# A nanobody against an mRNA interferase

An arginine on one of the target's strands offers a long, positively charged side chain to any binder that approaches. The target is an mRNA interferase from the Bacteroidota/Chlorobiota group, and the binder is a 118-residue nanobody. Every structure and binding effect here comes from prediction rather than laboratory measurement.

Target sequence: MKSKTIEIKQGDICLVDFNPTLSDEIKKIRPAIIINGDFAIGLDLKIVAPITTWKNDFEKIWWLYKLVPNKQNGLNVKSAVNCYQIRCISIERIVRKLGNESKELEEIIATAQNCIEIV

Starting nanobody: QVQLQESGGGLVQAGGSLRLSCAGSGRSISTLDMAWFRQAPGKEREFVSSIDSTGTDTVYRDSVKGRFTIARDNAANAVYLQMNSLKPEDTAVYYCAAYDLNTYELYWGQGTQVTVSS

Predicted starting complex, target first:
Amino acid sequence: MKSKTIEIKQGDICLVDFNPTLSDEIKKIRPAIIINGDFAIGLDLKIVAPITTWKNDFEKIWWLYKLVPNKQNGLNVKSAVNCYQIRCISIERIVRKLGNESKELEEIIATAQNCIEIV
Amino acid sequence: QVQLQESGGGLVQAGGSLRLSCAGSGRSISTLDMAWFRQAPGKEREFVSSIDSTGTDTVYRDSVKGRFTIARDNAANAVYLQMNSLKPEDTAVYYCAAYDLNTYELYWGQGTQVTVSS
């Protein structure tokens, strides 16, 4: 029997319940990638970028980062990391861990950083 | 595509036990992640427990850990929640949910009421 005592780390891809925005969209449980650093700050909060299925129209959208599914990241379909819609969430919103994305993590974080760059 | 029907709710005294069942129909649940959520009056729906399609990855909200056990029986096309040592704060409508990692589609049951009296 596994529990939430398993430590969630940067790059983990988790299934997340994004309530209360779910009150308008009952179906808002989505994968998300943990992007905050693994700091020991005593808070049960994570910064995440949500993940949706890939659509060809996303190719021209620079803040949607393409992820190819594999065994390590735990995704089953080609997906988009929405680096613009970053959200701070309580760990209580995490349904379960799906896997970990280490290979593309640096590029995903760089894409998210670009969304808040001074222009 | 999948319909979910919960059963097993009811009124129980504090310290008692209930077993909730969630029957799937229209499609096999064997490839779906399954979860239980609950919602008390005037509160947001909250996660209770989940089990992956293989039955090996289970997760529990901290407040129910050690008291609740999720299990699945793919041959029966069903998921269960064994609830022991029930407390009044466990009073809620309990919802079964299914999540398809191939389509990101989410399916909900209609809920079953659990009431724990002091």

Numbering runs sequentially along each chain, with no antibody scheme. The arginine is the target's Arg96. Each trial makes substitutions in the running best, initially the starting nanobody, and is compared with it.

## Tyr104 to His

The binder's Tyr104, in CDR3, lies against the target's Pro31, Thr52, Thr53 and Val77 and hydrogen-bonds to its Ser79. Is histidine a gain or a loss?

Result: A predicted loss, so tyrosine stays. Histidine gives up the target's Thr52 and Ser79, probably because its smaller ring reaches less far.

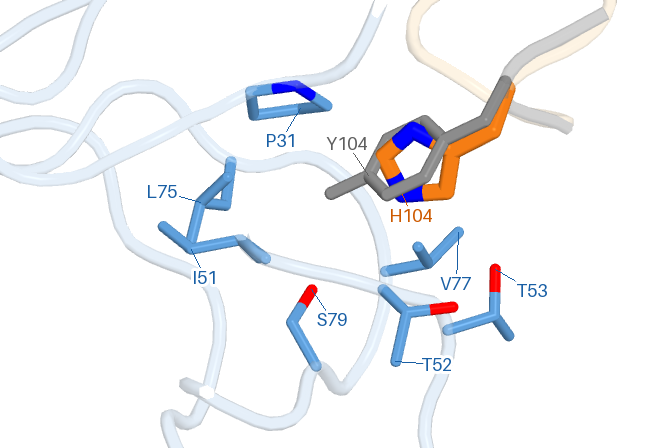
Tyr104 to His near the target's Pro31, Thr53 and Ser79, with the old side chain gray, the new one orange and target residues blue. Here and below, any dashes link polar atoms that lie close in one sampled model; some don't hold up in repeat predictions, and the text doesn't count them.

## Asp33 to Lys, Leu106 to Asp

Asp33 in CDR1 forms a salt bridge with the target's Arg96, while Leu106 in CDR3 rests on the target's Lys27 and Ile29. What effect should we expect from lysine and aspartate?

Result: They are expected to diminish binding greatly and are dropped. No reliable complex emerges. Lysine may repel the arginine, or aspartate may sit poorly against isoleucine; we cannot separate the two.

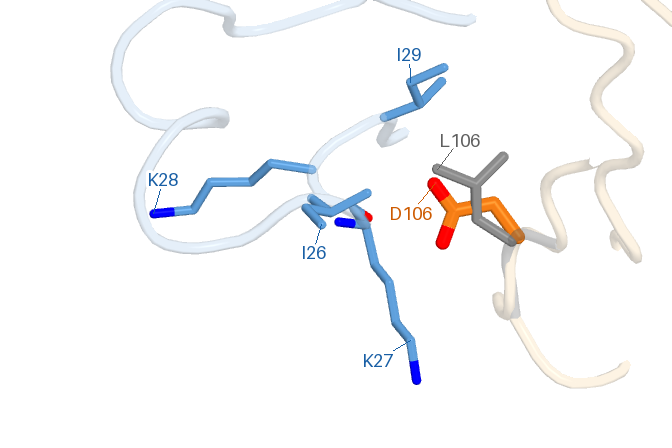
Leu106 to Asp, laid onto the earlier design's pose, beside the target's Lys27 and Ile29.

## Tyr104 to Arg

Tyr104 still covers the target's patch from Pro31 to Val77 and bonds to its Ser79. Is arginine a help, a hindrance or neither?

Result: A predicted help, and this becomes the running best. Arginine hydrogen-bonds to the target's Thr53 and Ser79, suggesting that a long hydrogen-bond donor suits these hydroxyls. Elsewhere, the binder's Glu44 gains a salt bridge to the target's Arg93, and Leu106 leaves the target's Lys27.

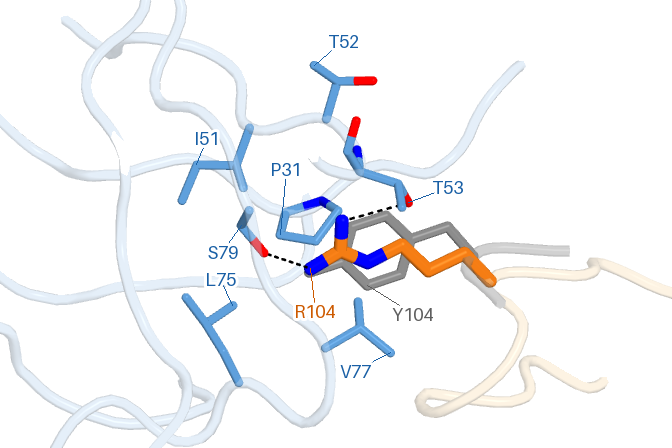
Tyr104 to Arg among the target's Pro31, Thr53 and Ser79.

## Asp52 to Val, Leu106 to Tyr

Asp52 in CDR2 leans on the target's Arg96, and Leu106 on its Ile29. What do valine and tyrosine do to affinity?

Result: They lower predicted affinity sharply and are discarded. Valine still meets Arg96, but tyrosine contacts the target's Lys27 instead of Ile29, and the binder's Asp57 loses its salt bridge to Arg96. Either substitution could be responsible.

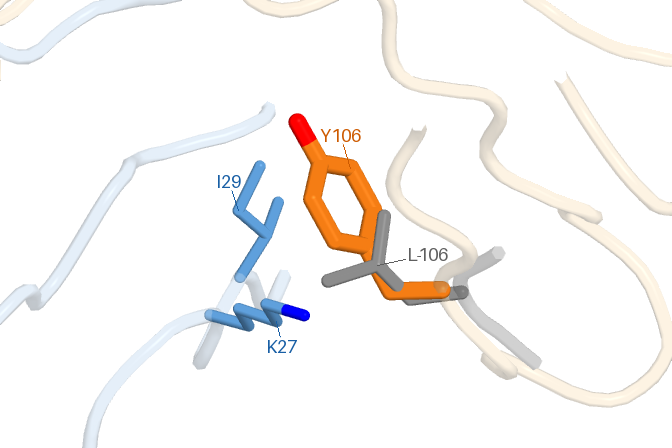
Leu106 to Tyr beside the target's Lys27 and Ile29.

## Asn102 to Asp, Arg104 to Tyr

In CDR3, Asn102 hydrogen-bonds to the target's Asn76, and Arg104 to its Thr53 and Ser79. How should we rate aspartate and tyrosine together?

Result: Predicted affinity decreases, and neither is kept. Aspartate preserves the Asn76 bond, while tyrosine resumes its old contacts without the hydrogen bond to Thr53. Undoing the arginine could suffice to explain the decline, leaving aspartate's effect unknown.

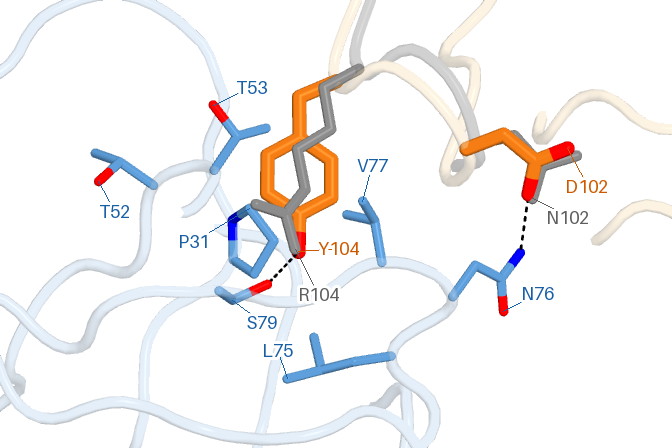
Arg104 to Tyr and Asn102 to Asp near the target's Thr53, Asn76 and Ser79.

## Thr58 to Met, Tyr99 to Glu, Arg104 to Met

Thr58 in CDR2 has no lasting target contact. Tyr99 in CDR3 covers the target's Leu15 and Ile29, and Arg104 bonds to its Thr53 and Ser79. Would these three substitutions make the binder better?

Result: Probably not; the prediction is far worse, without a dependable pose, and all are dropped. Glutamate brings charge to a greasy surface and methionine cannot replace arginine's hydrogen bonds, so both are suspects.

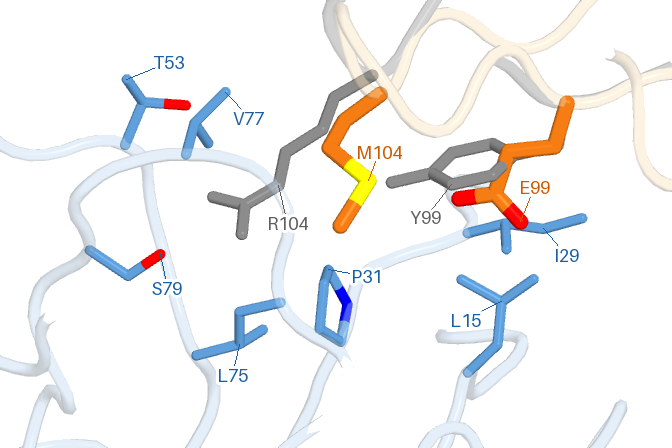
Arg104 to Met and Tyr99 to Glu, laid onto the earlier design's pose, near the target's Leu15, Ile29 and Ser79.

## Asp57 to Glu, Leu101 to Asp, Arg104 to Tyr

Asp57 in CDR2 pairs with the target's Arg96, Leu101 in CDR3 touches its Leu98, and Arg104 bonds to its Thr53 and Ser79. Is this combination a gain or a loss?

Result: A large predicted loss, and it is set aside. The binder cannot be placed with confidence. Putting aspartate against the target's leucine may be costly, though this trial does not isolate it.

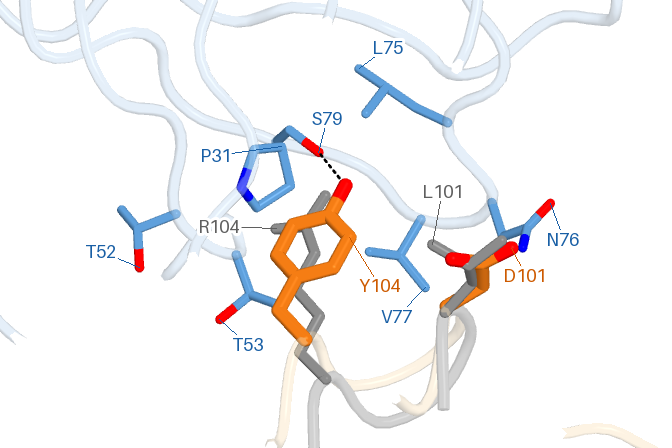
Arg104 to Tyr and Leu101 to Asp near the target's Thr53, Asn76 and Ser79.

## Asn102 to Phe

The amide of Asn102 hydrogen-bonds to the target's Asn76. What should we expect from phenylalanine?

Result: It is expected to diminish binding greatly, so asparagine stays. The model finds no convincing complex. The ring cannot make that bond and may be too bulky for the spot.

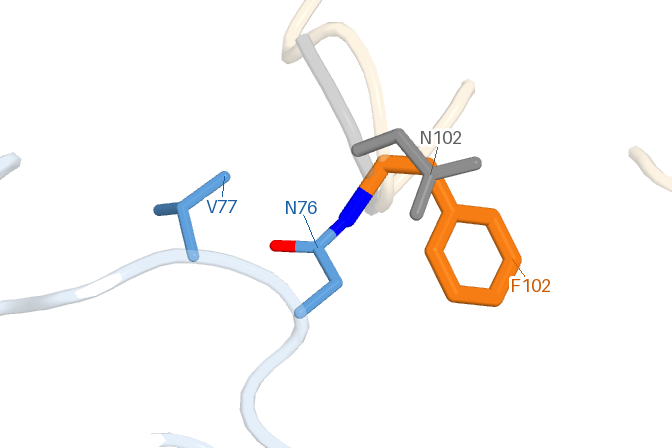
Asn102 to Phe beside the target's Asn76 and Val77.

## Asp57 to Glu

Asp57 forms a salt bridge with the target's Arg96. Is the longer glutamate, by itself, a help or a hindrance?

Result: Neither, really, in the prediction, and aspartate stays. Glutamate loses the bridge and only grazes the target's Ile6. That bridge seems dispensable, perhaps because the binder's Asp33 still engages Arg96.

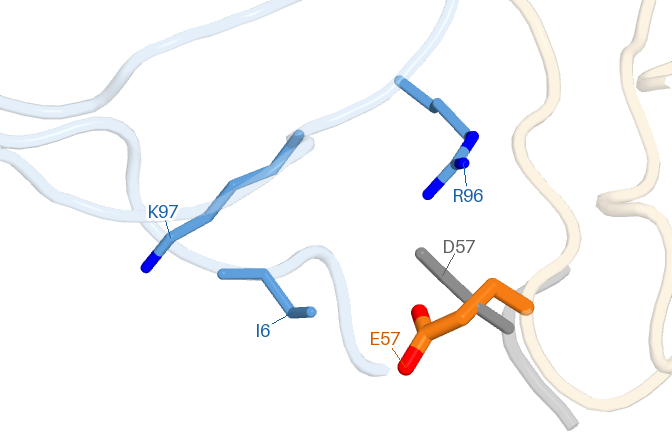
Asp57 to Glu near the target's Ile6 and Arg96.

## Asp52 to Asn, Val59 to Asn

Both of these CDR2 residues rest against the target's Arg96. What do two asparagines do to affinity?

Result: They raise predicted affinity, giving a new running best. Asn52 stays against Arg96, while Asn59 hydrogen-bonds to the backbone of the target's Ile94 and Val95. An amide plausibly satisfies this exposed backbone as valine cannot, but the credit belongs to the pair.

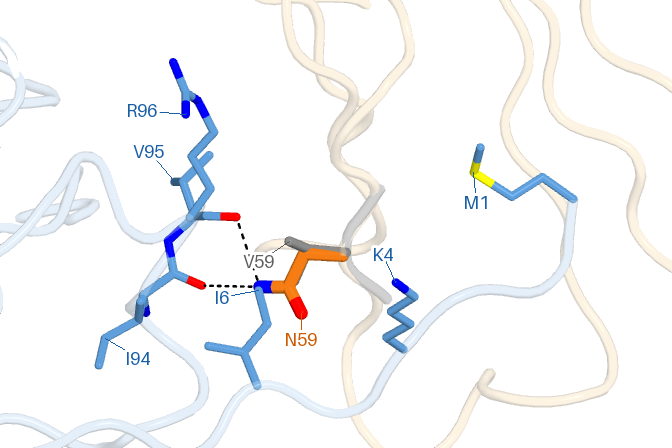
Val59 to Asn beside the target's Ile94, Val95 and Arg96.

## Arg104 to Tyr

Arg104 now touches the target's Pro31 and hydrogen-bonds to its Thr53, Ser79 and Thr52 backbone. How should we rate tyrosine in this setting?

Result: Predicted affinity decreases, so arginine remains. Tyrosine packs broadly, reaching the target's Ile51 and Val77, but keeps only the hydrogen bond to Ser79. Here the extra packing apparently fails to compensate.

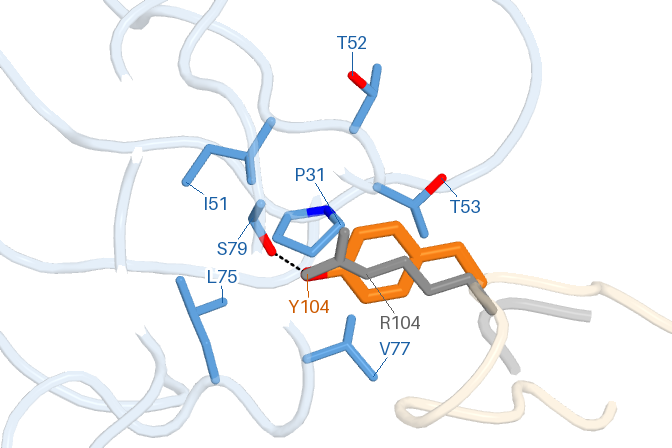
Arg104 to Tyr among the target's Ile51, Thr52, Thr53 and Ser79.

## Ser50 to Val, Thr58 to Val, Leu106 to Thr

Ser50 in CDR2 touches the target's Val95 and bonds to its backbone. Thr58 has no regular partner, and Leu106 rests on the target's Ile29. Would this set make the binder better?

Result: Probably, yes, by the prediction, and all three enter the running best. Val50 gives up the hydrogen bond but nestles against the target's Val95 and Arg96. Val58 remains unengaged, and Thr106 just brushes Ile29. In the framework, Glu44 bonds to the target's Asn19 and Arg61 forms a salt bridge with its Glu92. Nonpolar packing at position 50 may help, but no substitution is isolated.

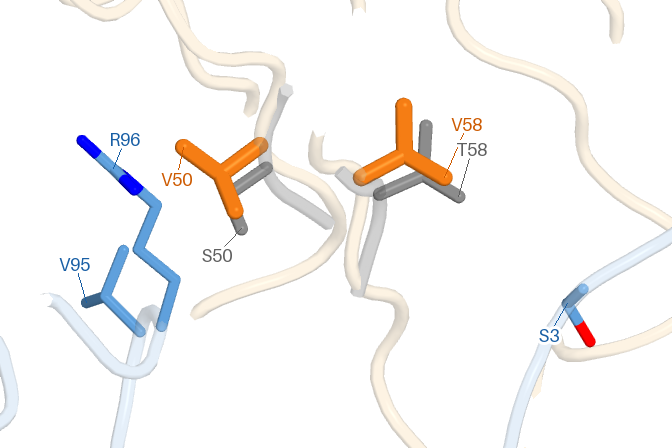
Ser50 to Val and Thr58 to Val, with the target's Ser3, Val95 and Arg96.

## Arg104 to Thr

Arg104 retains its contacts with the target's Pro31, Thr52, Thr53 and Ser79. Is threonine a gain or a loss?

Result: A predicted loss, and it is not kept. Threonine scarcely reaches the target's Thr53 and Val77. It is probably too short to provide either hydrogen bonds or broad packing.

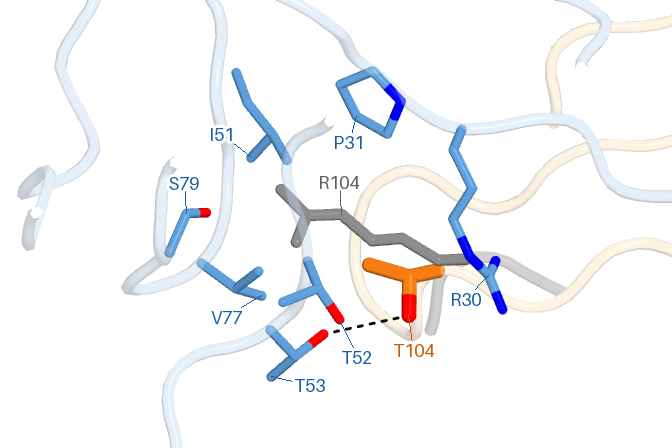
Arg104 to Thr near the target's Pro31, Thr53 and Val77.

## Arg104 to Phe

Again we start from Arg104, bonded to the target's Thr52, Thr53 and Ser79. What should we expect from phenylalanine?

Result: It is expected to have little effect, and arginine stays. The ring spreads over the target's Pro31, Ile51, Thr52, Thr53 and Val77, so packing can apparently replace hydrogen bonding. The contacts do not explain why the similar tyrosine fared worse in an earlier background.

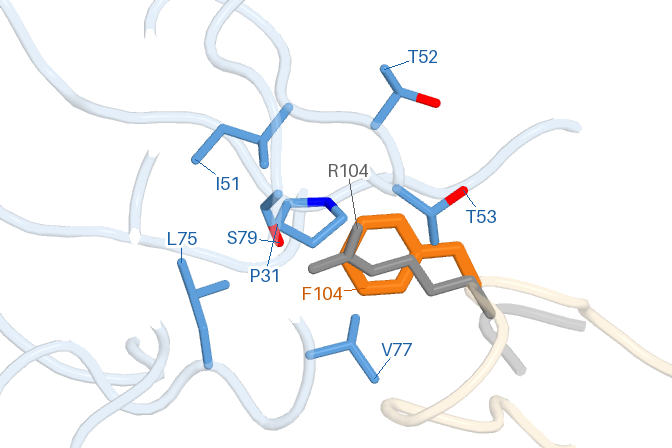
Arg104 to Phe among the target's Pro31, Ile51, Thr53 and Val77.

## Asp57 to Trp

Asp57 is still paired with the target's Arg96. Is tryptophan a help, a hindrance or neither?

Result: A predicted hindrance, so aspartate remains. Tryptophan lies against the target's Ile6 and Arg96, while the binder's Val50 loses contact with Arg96. Since glutamate loses the bridge harmlessly, bulk or the missing negative charge is the likelier cause.

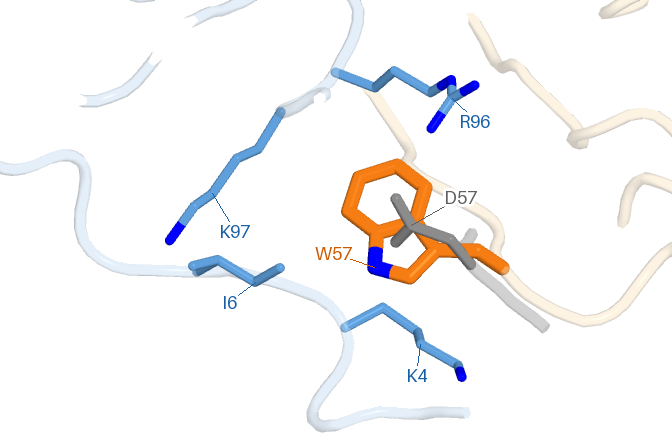
Asp57 to Trp near the target's Ile6 and Arg96.

## Asp33 to Leu, Asn52 to Thr

Asp33 forms a salt bridge with the target's Arg96, which Asn52 now only skims. What do leucine and threonine do to affinity?

Result: They lower predicted affinity steeply and are dropped. No trustworthy pose remains. Removing the charge at position 33 seems the likelier cause, although threonine may contribute.

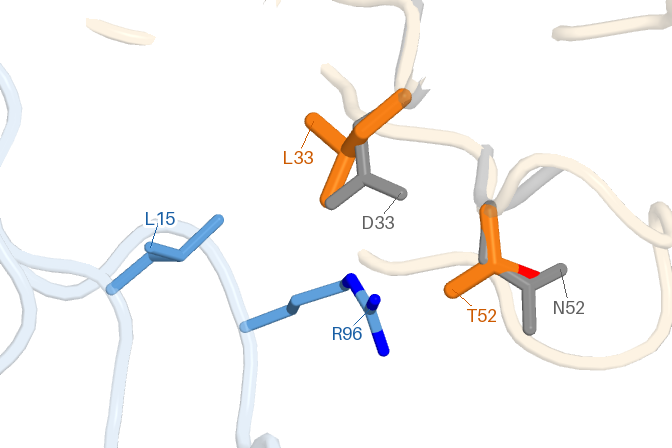
Asp33 to Leu and Asn52 to Thr, laid onto the earlier design's pose, near the target's Leu15 and Arg96.

## Val58 to Tyr

Val58 makes no consistent contact with the target. How should we rate the larger tyrosine?

Result: There is no discernible effect on predicted affinity, and valine stays. Tyrosine only brushes the target's Met1, suggesting that this position lies outside the working interface.

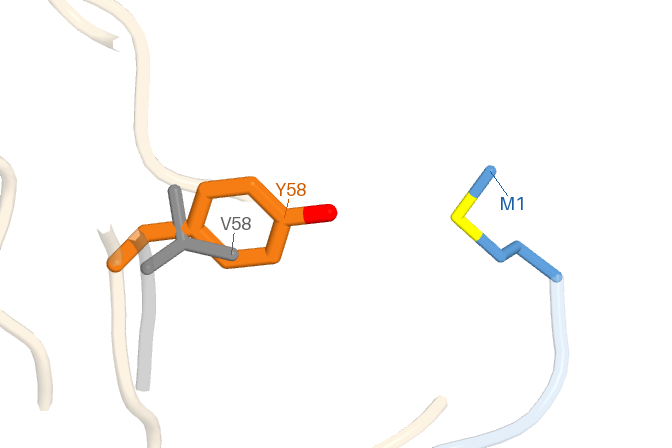
Val58 to Tyr near the target's Met1.

## Tyr99 to Val, Leu101 to Gln, Thr106 to Leu

Tyr99 covers the target's Leu15 and Ile29, Leu101 meets its Leu15 and Leu98, and Thr106 grazes its Ile29. Would these CDR3 substitutions make the binder better?

Result: Probably not; the prediction is far worse, and none is kept. Valine holds Leu15 but loses Ile29, and glutamine makes only glancing contacts. Leu106 regains packing on Ile29, which apparently cannot offset the thinner hydrophobic cover.

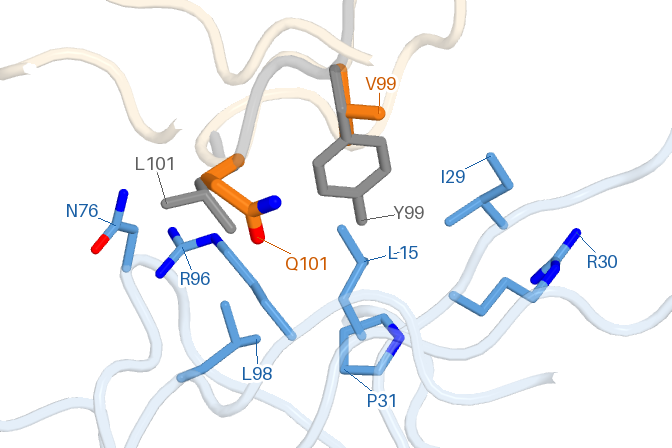
Leu101 to Gln and Tyr99 to Val near the target's Leu15, Ile29 and Leu98.

## Asp33 to Asn, Asn59 to Ser, Tyr99 to Thr

Asp33 pairs with the target's Arg96, Asn59 bonds to its Val95 backbone, and Tyr99 lies on its Leu15 and Ile29. Is this trio a gain or a loss?

Result: A large predicted loss, and it is discarded. The model cannot settle on a pose. A charge disappears and two contacting side chains shrink, so the blame may be shared.

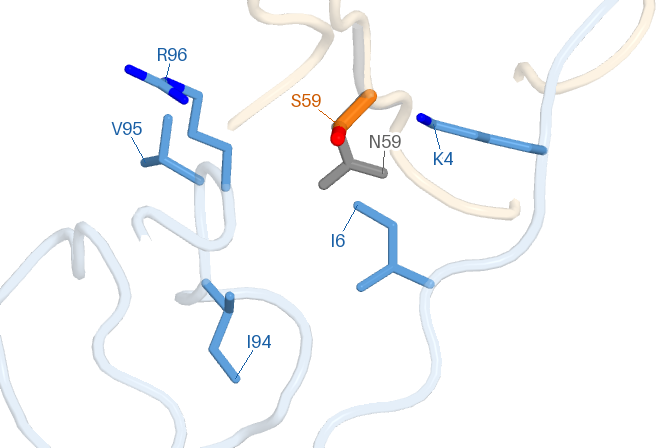
Asn59 to Ser, laid onto the earlier design's pose, beside the target's Ile94, Val95 and Arg96.

## What this target wants

The overall best carries Ser50 to Val, Asp52 to Asn, Thr58 to Val, Val59 to Asn, Tyr104 to Arg and Leu106 to Thr. It is predicted to bind far better than the start, with a confidently modelled interface.

Final nanobody: QVQLQESGGGLVQAGGSLRLSCAGSGRSISTLDMAWFRQAPGKEREFVSVINSTGTDVNYRDSVKGRFTIARDNAANAVYLQMNSLKPEDTAVYYCAAYDLNTRETYWGQGTQVTVSS

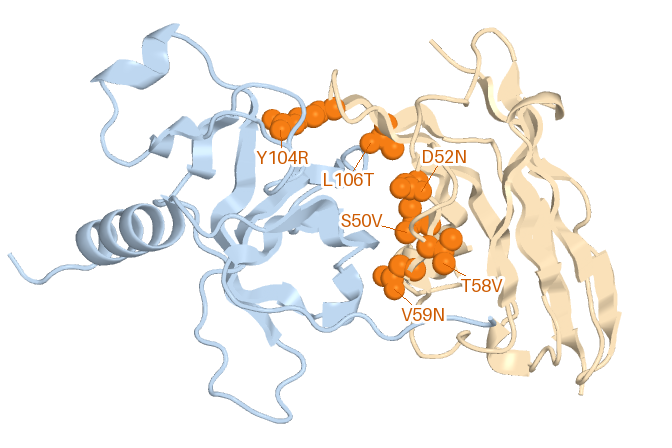
The final complex, with the target pale blue, the binder pale orange and side chains that differ from the start as orange spheres.

Around the target's Val95 and Arg96, the predictions favor a binder with aspartate at 33, either acid at 57, valine at 50 and an amide at 59 to meet the backbone. Over the target's Leu15, Ile29 and Leu98, they favor large hydrophobic side chains, Tyr99 and Leu101. The evidence for positions 33, 50, 59, 99 and 101 comes only from combined substitutions.

In the rest of CDR3, they favor asparagine at 102 facing the target's Asn76, and reach at 104, through arginine's hydrogen bonds or phenylalanine's packing. Framework residues Phe37, Glu44, Phe47 and Arg61 add modelled contacts but are untested, while position 58 appears tolerant.

The predictions argue against histidine, threonine or tyrosine at 104, phenylalanine at 102 and tryptophan at 57. They also disfavor combinations that remove the charge at 33 or put small or polar side chains at 99 and 101.